A binder for this site on a leucine-rich repeat protein from Prevotella histicola faced a mixed chemical problem: a surface of strands and loops offering backbone groups, charged side chains and nonpolar ones. Polar groups buried there would need hydrogen-bond partners, and nonpolar groups would need room to pack. Every structure and binding outcome described here was computed rather than measured.

Target sequence: MSNLEEVWIPSTVKGCGRRMFLGCENLKNVIMLGDTPIGDDTLFNKDTAMRIPTKLCIYVPDKALNTYKKTWMNYKYVDRVHPMSEYHS

Starting minibinder, 91 residues: MRNAVAFRFSDGRTVTIELSAEVASDLSISAVRRDGVIELSERFAADDPDALVRVSVNGERVELISPNSAYRGADKTIERDGNTIRVRIRR

This is the structural model for those sequences.
Amino acid sequence: MSNLEEVWIPSTVKGCGRRMFLGCENLKNVIMLGDTPIGDDTLFNKDTAMRIPTKLCIYVPDKALNTYKKTWMNYKYVDRVHPMSEYHS
Amino acid sequence: MRNAVAFRFSDGRTVTIELSAEVASDLSISAVRRDGVIELSERFAADDPDALVRVSVNGERVELISPNSAYRGADKTIERDGNTIRVRIRR
């Protein structure tokens, strides 16, 4: 899904499909509203070569920033995590 | 903060999927590129026969009350199959 650019995921979403964003090579912003991280290491893979979208930024609640970085510390996309206060639309 | 999953596309199209109650859900996304259809789904965990499901596509709202109901338009299909909501958007 190459034209998807932004996704807002409310705290009520407690799980997500493996490789859920496959084909979303231009995904730019994912806003995670929950304090509890979800998803496995494949969550933001854009393709079967396990690459991450080049411009991807993941915004999480400021108070949960350390929780997301700890939980996702072994995933390729952990370096794309930012506090939600930095989000500009 | 809304309890809605929201999607924004490069061409300005938007989709939101909102439940009337705060229930847990699992999110899935797929794209069917062969026919240009974009398919999104969300499965919520609680079986609530009175739950109101509200789906918006480009600002047009559709409400699904019945667990086995569908809206079928020229540019979109929205289906409720029990606790699963599926949204298909045609190009």

Initially, the binder's first strand paired with target N3, E5, E6 and W8, while its third strand paired with target T12, K14, G15 and G17. Each step made substitutions in the reference, meaning the best binder so far, and these were carried forward only if predicted binding improved.

## Step 1: S28R

Binder S28, in the third strand, grazed target M20. With arginine there, predicted binding was essentially unchanged. R28 only brushed target C16, G17 and M20, suggesting that its flexible chain fitted without finding a useful partner.

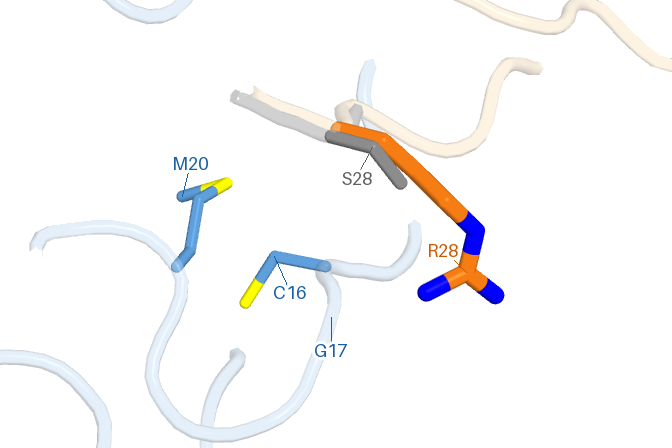
S28R near target C16, G17 and M20, with the old side chain gray, the new one orange and target residues blue. The close-ups each come from a single predicted structure, whose polar contacts are dashed; the text goes by what most predictions agree on, which may be fewer bonds.

## Step 2: S28W

The same serine, lightly touching target M20, became tryptophan. Computed binding went down. W28 packed against target G15 and C16, but the pose shifted and backbone hydrogen bonds to target T12, K14 and G15 disappeared. Unlike arginine, the rigid ring probably could not bend out of the way.

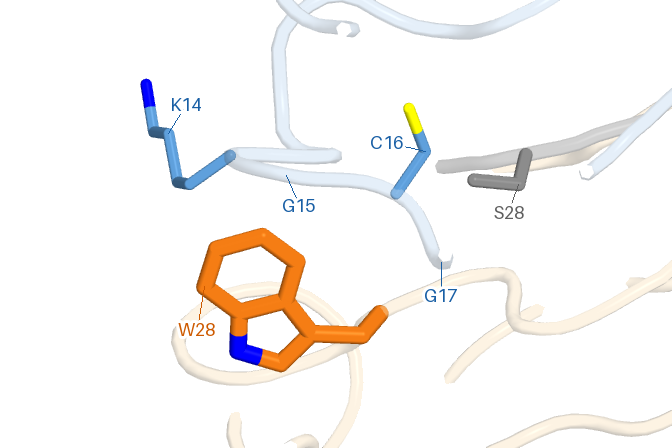
S28W with target K14, G15, C16 and G17, the old binder laid onto the new pose.

## Step 3: M1F/A24I/V32E

Binder M1, in a loop, and V32, in the third strand, had no persistent target contacts; loop residue A24 skimmed target T12 and K14. Predicted binding improved, and this variant became the reference. F1 rested on target W8, and E32 grazed target M1. I24 packed against target T12 and V13 and took over the backbone bonds to T12 and K14 from binder S25. Added nonpolar packing plausibly helped, although no single substitution could be credited.

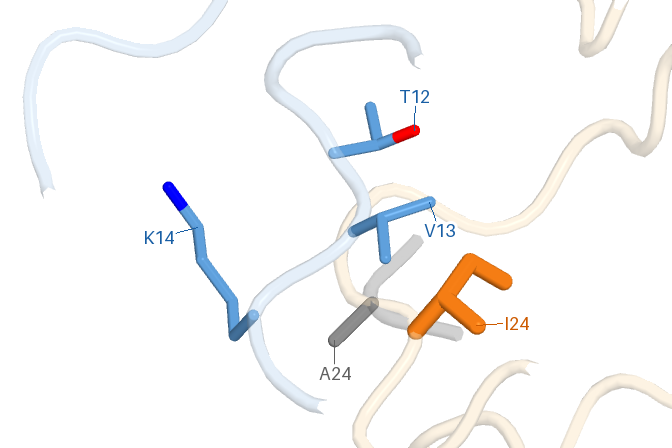
A24I with target T12, V13 and K14.

## Step 4: A6L/S25Q/L27S

Binder A6 paired with and packed on target W8, while S25 brushed target K14, G15 and C16. Binder L27 packed against target V13 and M20 and made backbone bonds to G15 and G17. The variant was inferior by the computed score. L6 kept alanine's contacts and Q25 grazed target T12, but S27 lost target M20 and G17. The pose moved, and binder I24 lost its backbone bonds. Removing leucine's bulk was a plausible, unisolated cause.

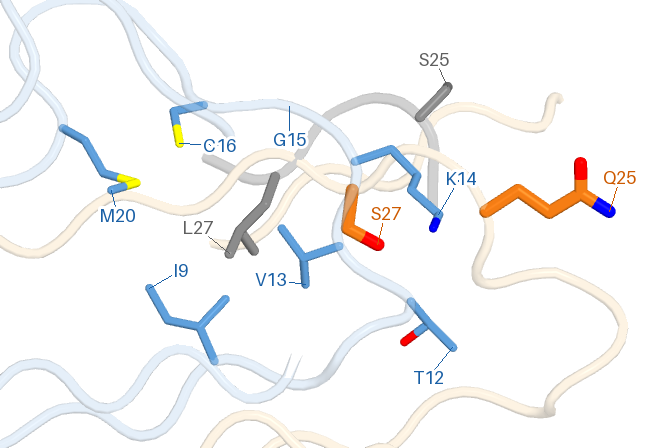
L27S/S25Q with target I9, T12, V13, K14, G15, C16 and M20.

## Step 5: L27K

Binder L27, lying against target V13 and M20, was exchanged for lysine. Predicted binding fell sharply. K27 retained only the V13 contact, and binder I24 lost its hold on target T12 and V13. In this arrangement the side chain faced a nonpolar patch, where a charge was probably costly to bury.

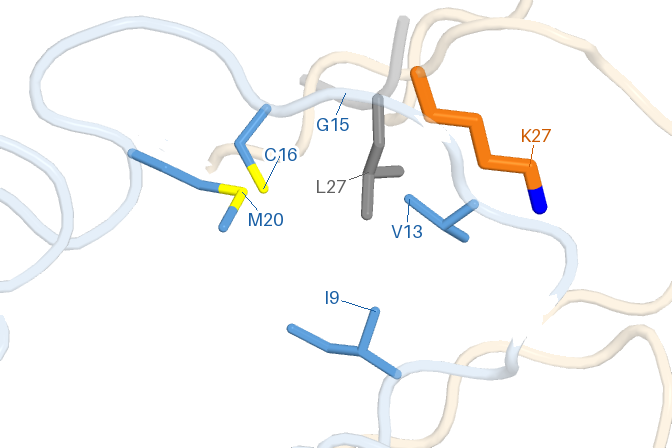
L27K with target I9, V13, G15, C16 and M20.

## Step 6: F9N

In the binder's first strand, F9 packed against target M1, N3 and L4. Asparagine greatly reduced predicted binding. No reliable pose emerged, so new contacts could not be assigned. The small polar amide presumably could not replace the ring's broad nonpolar surface.

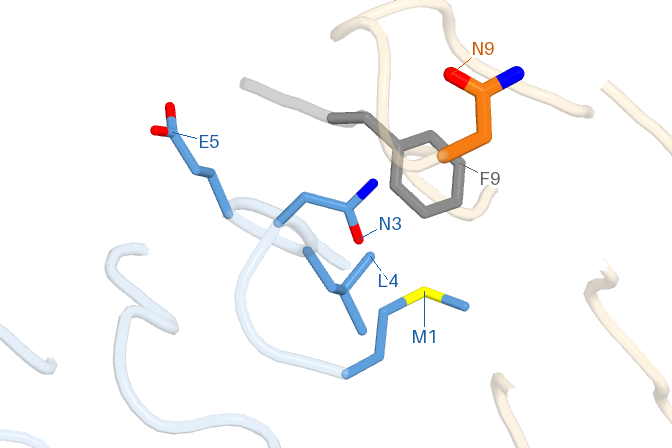
F9N with target M1, N3, L4 and E5, the variant laid onto the earlier design's pose.

## Step 7: I29M

Methionine replaced binder I29, a third-strand residue resting on target M20 and F21. Computed binding stayed about level. M29 kept both contacts and reached target L4, suggesting that either hydrophobic shape served.

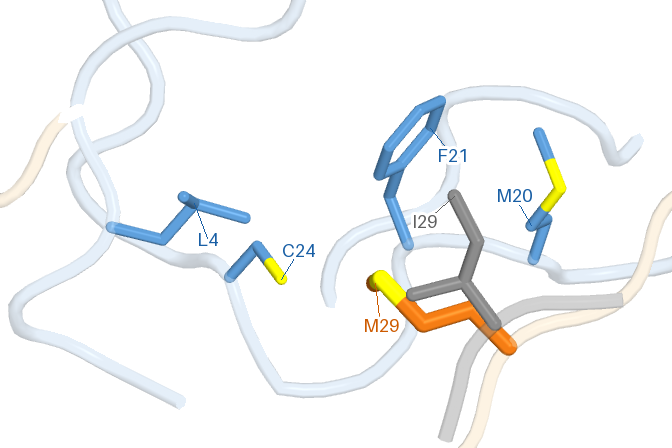
I29M with target L4, M20, F21 and C24.

## Step 8: F1I/N3M/E22N

Binder F1 lay on target W8, binder N3 grazed target P10, and binder E22, in a loop, grazed target T12. The combination was far inferior by the computed score. I1 and N22 made no lasting contacts, while M3 packed on target T12 and binder I24 lost its contacts with T12 and V13. Methionine may have displaced the loop, but the three effects were inseparable here.

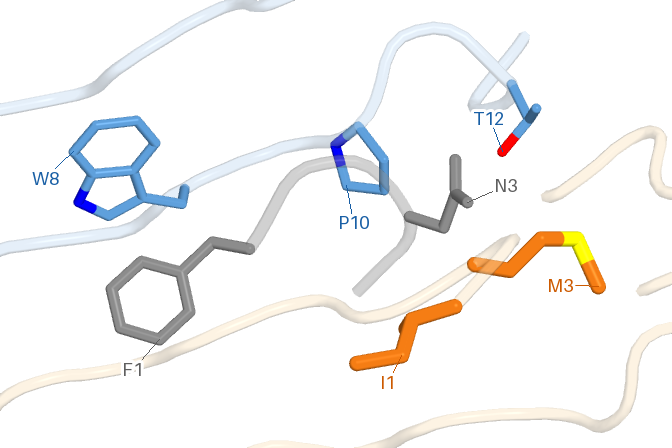
N3M/F1I with target W8, P10 and T12.

## Step 9: V5W

Binder V5, in the first strand, sat against target P10. With tryptophan, computed binding went down steeply. W5 reached target V7, I9, P10 and V13, yet binder I24 came away from T12 and V13. The large ring apparently gained its packing at the neighbouring loop's expense.

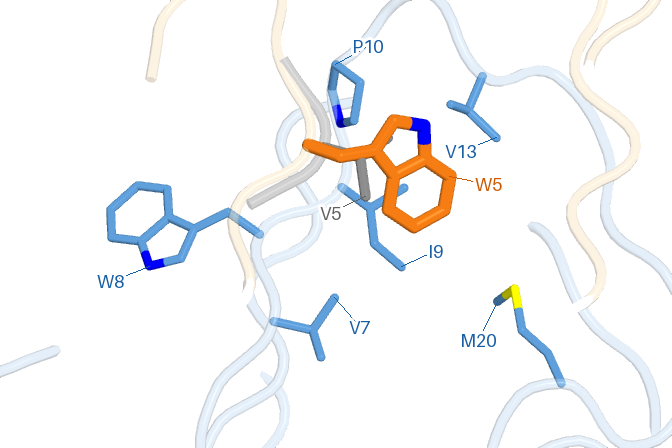
V5W with target V7, W8, I9, P10, V13 and M20.

## Step 10: I24E

Binder I24 packed on target T12 and V13 and paired with the backbone of T12 and K14. Glutamate reduced predicted binding. E24 lay against target K14 but formed no salt bridge, and both backbone bonds vanished. Nonpolar packing therefore seemed more useful here than a charge complementary to the lysine.

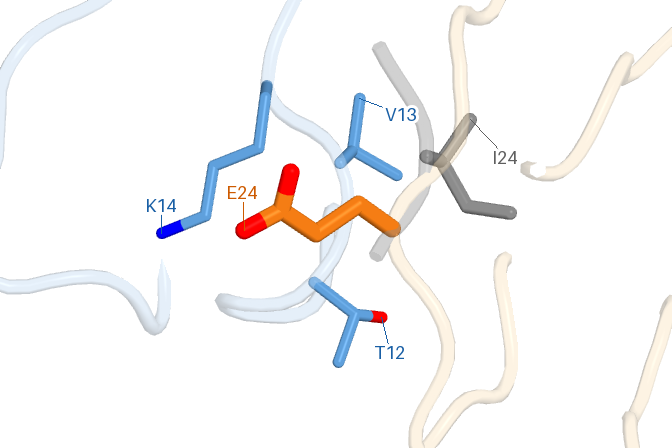
I24E with target T12, V13 and K14.

## Step 11: V23T

Loop residue V23 of the binder, only skimming target T12 and K14, became threonine. Computed binding went up, giving a new reference. T23 packed against target K14, binder N3 hydrogen-bonded to target T12, and binder I29 gained backbone bonds to target M20 and L22, although some packing by binder I24 and I29 was lost. The hydroxyl may have suited this polar edge, but it made no identified bond to the target.

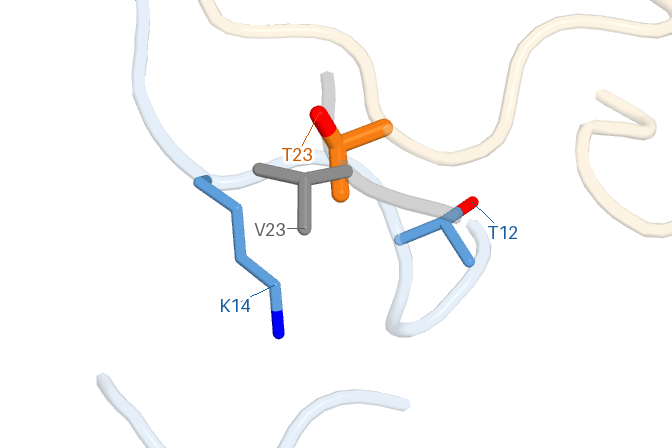
V23T with target T12 and K14.

## Step 12: D26I

Binder D26, in the third strand, packed on target C16 and hydrogen-bonded to the backbone of G17. The isoleucine variant was superior by the computed score and became the reference. I26 packed against target V13 and M20 and paired with G15 and G17, while binder L27 left that patch. The strand had apparently slipped by one residue, presenting a β-branched hydrophobic side chain well suited to both strand geometry and the nonpolar surface.

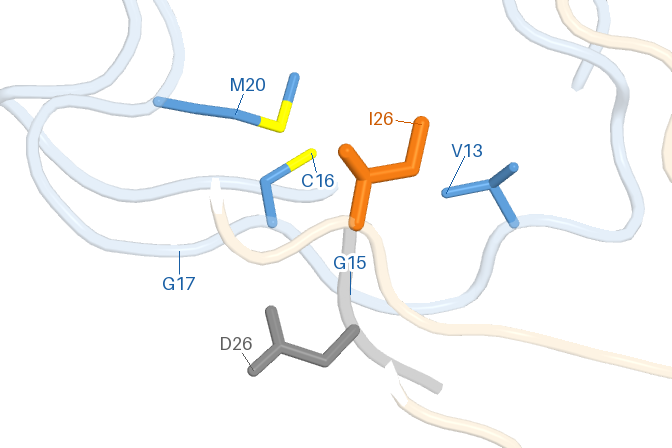
D26I with target V13, G15, C16, G17 and M20.

## Step 13: R33K

Binder R33, in the third strand, made a backbone bond with target M1 and packed on target N3. Lysine left predicted binding effectively unchanged. Both contacts survived, suggesting that neither required arginine's guanidinium group.

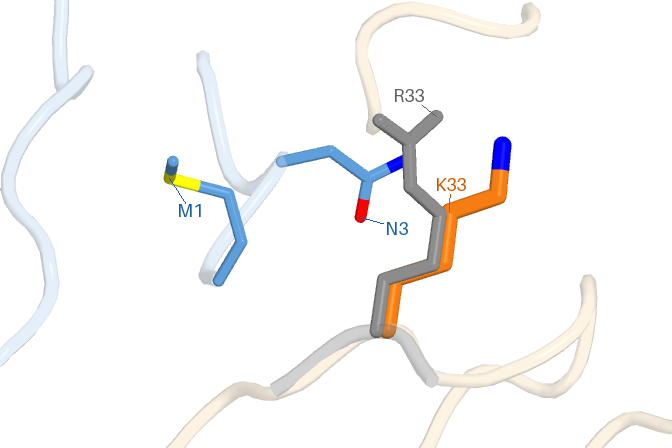
R33K with target M1 and N3.

## Step 14: L27E

Binder L27, now only brushing target G17, R18 and M20, became glutamate. Computed binding held roughly steady. E27 made the same light contacts. Charge was probably tolerated here, unlike in step 5, because binder I26 had taken over the nonpolar patch.

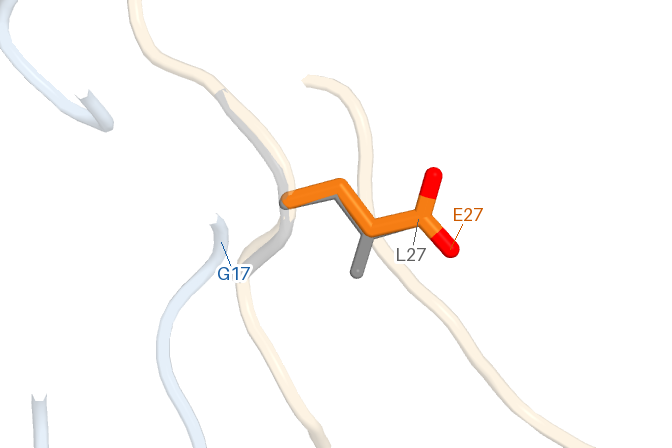
L27E with target G17.

## Step 15: E22N

Binder E22, still grazing target T12, was changed to asparagine on its own. The variant was comparable by the computed score, and N22 touched T12 just as lightly. This pointed toward F1I or N3M as the cause of the loss in step 8, although the reference had since changed.

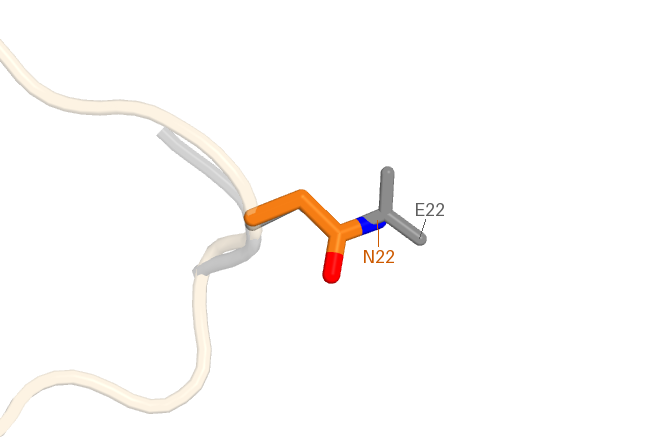
E22N, with no target residue close enough to be drawn.

## Step 16: F7T

Threonine replaced binder F7, which packed on target L4 and V7 from the first strand. Predicted binding was about the same. T7 kept both contacts, and binder I26 gained one with target I9. A small β-branched residue apparently sufficed.

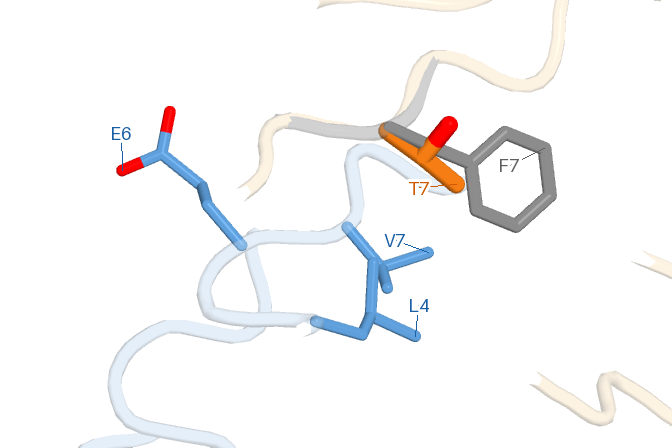
F7T with target L4, E6 and V7.

## Step 17: E32D

Binder E32, by now hydrogen-bonded to the backbone of target M1, was shortened to aspartate. Computed binding showed no clear change. D32 kept the bond, suggesting that either carboxylate could reach.

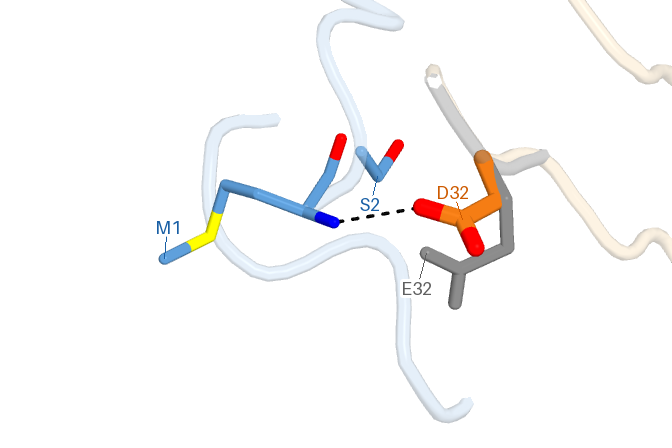
E32D with target M1 and S2.

## The resulting design

The best design was the reference from step 12, carrying M1F/V23T/A24I/D26I/V32E. Its predicted binding was greatly improved over the start, and its interface was modelled with confidence.

Final sequence: FRNAVAFRFSDGRTVTIELSAETISILSISAERRDGVIELSERFAADDPDALVRVSVNGERVELISPNSAYRGADKTIERDGNTIRVRIRR

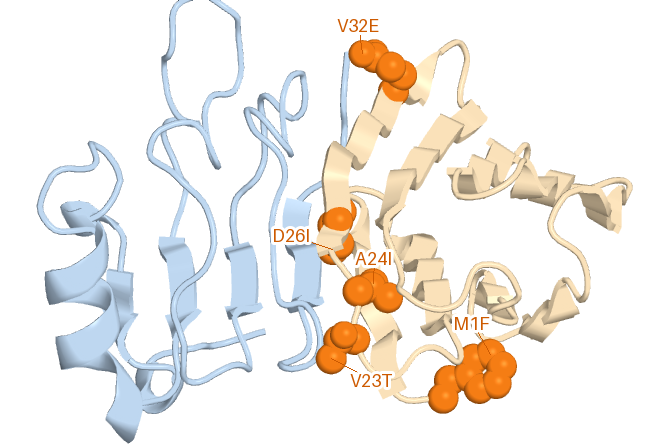
The whole final complex, target pale blue and binder pale orange, with side chains that differ from the start as orange spheres.

## What the target wanted

The predictions favored backbone pairing along two stretches, supported by well-fitted nonpolar side chains. On one side, binder A6, R8 and S10 paired with target W8, E6, E5 and N3, with R8 also forming a salt bridge to E6. Phenylalanine was favored at binder position 9, against target N3 and L4, and a compact residue at position 5, against target P10.

On the other side, the predictions favored threonine at binder position 23 beside target K14, isoleucine at 24 against target V13, and isoleucine at 26 against target V13 and M20. Binder position 29 accepted isoleucine or methionine against target F21. Positions 7, 22, 32 and 33 tolerated the alternatives tried, as did 27 once it had left the nonpolar patch.

The predictions disfavored tryptophan at binder positions 5 and 28, a small polar residue at 9, and charge at 24 or wherever the strand faced target V13 and M20. Extra side-chain contacts did not compensate when backbone pairing was lost.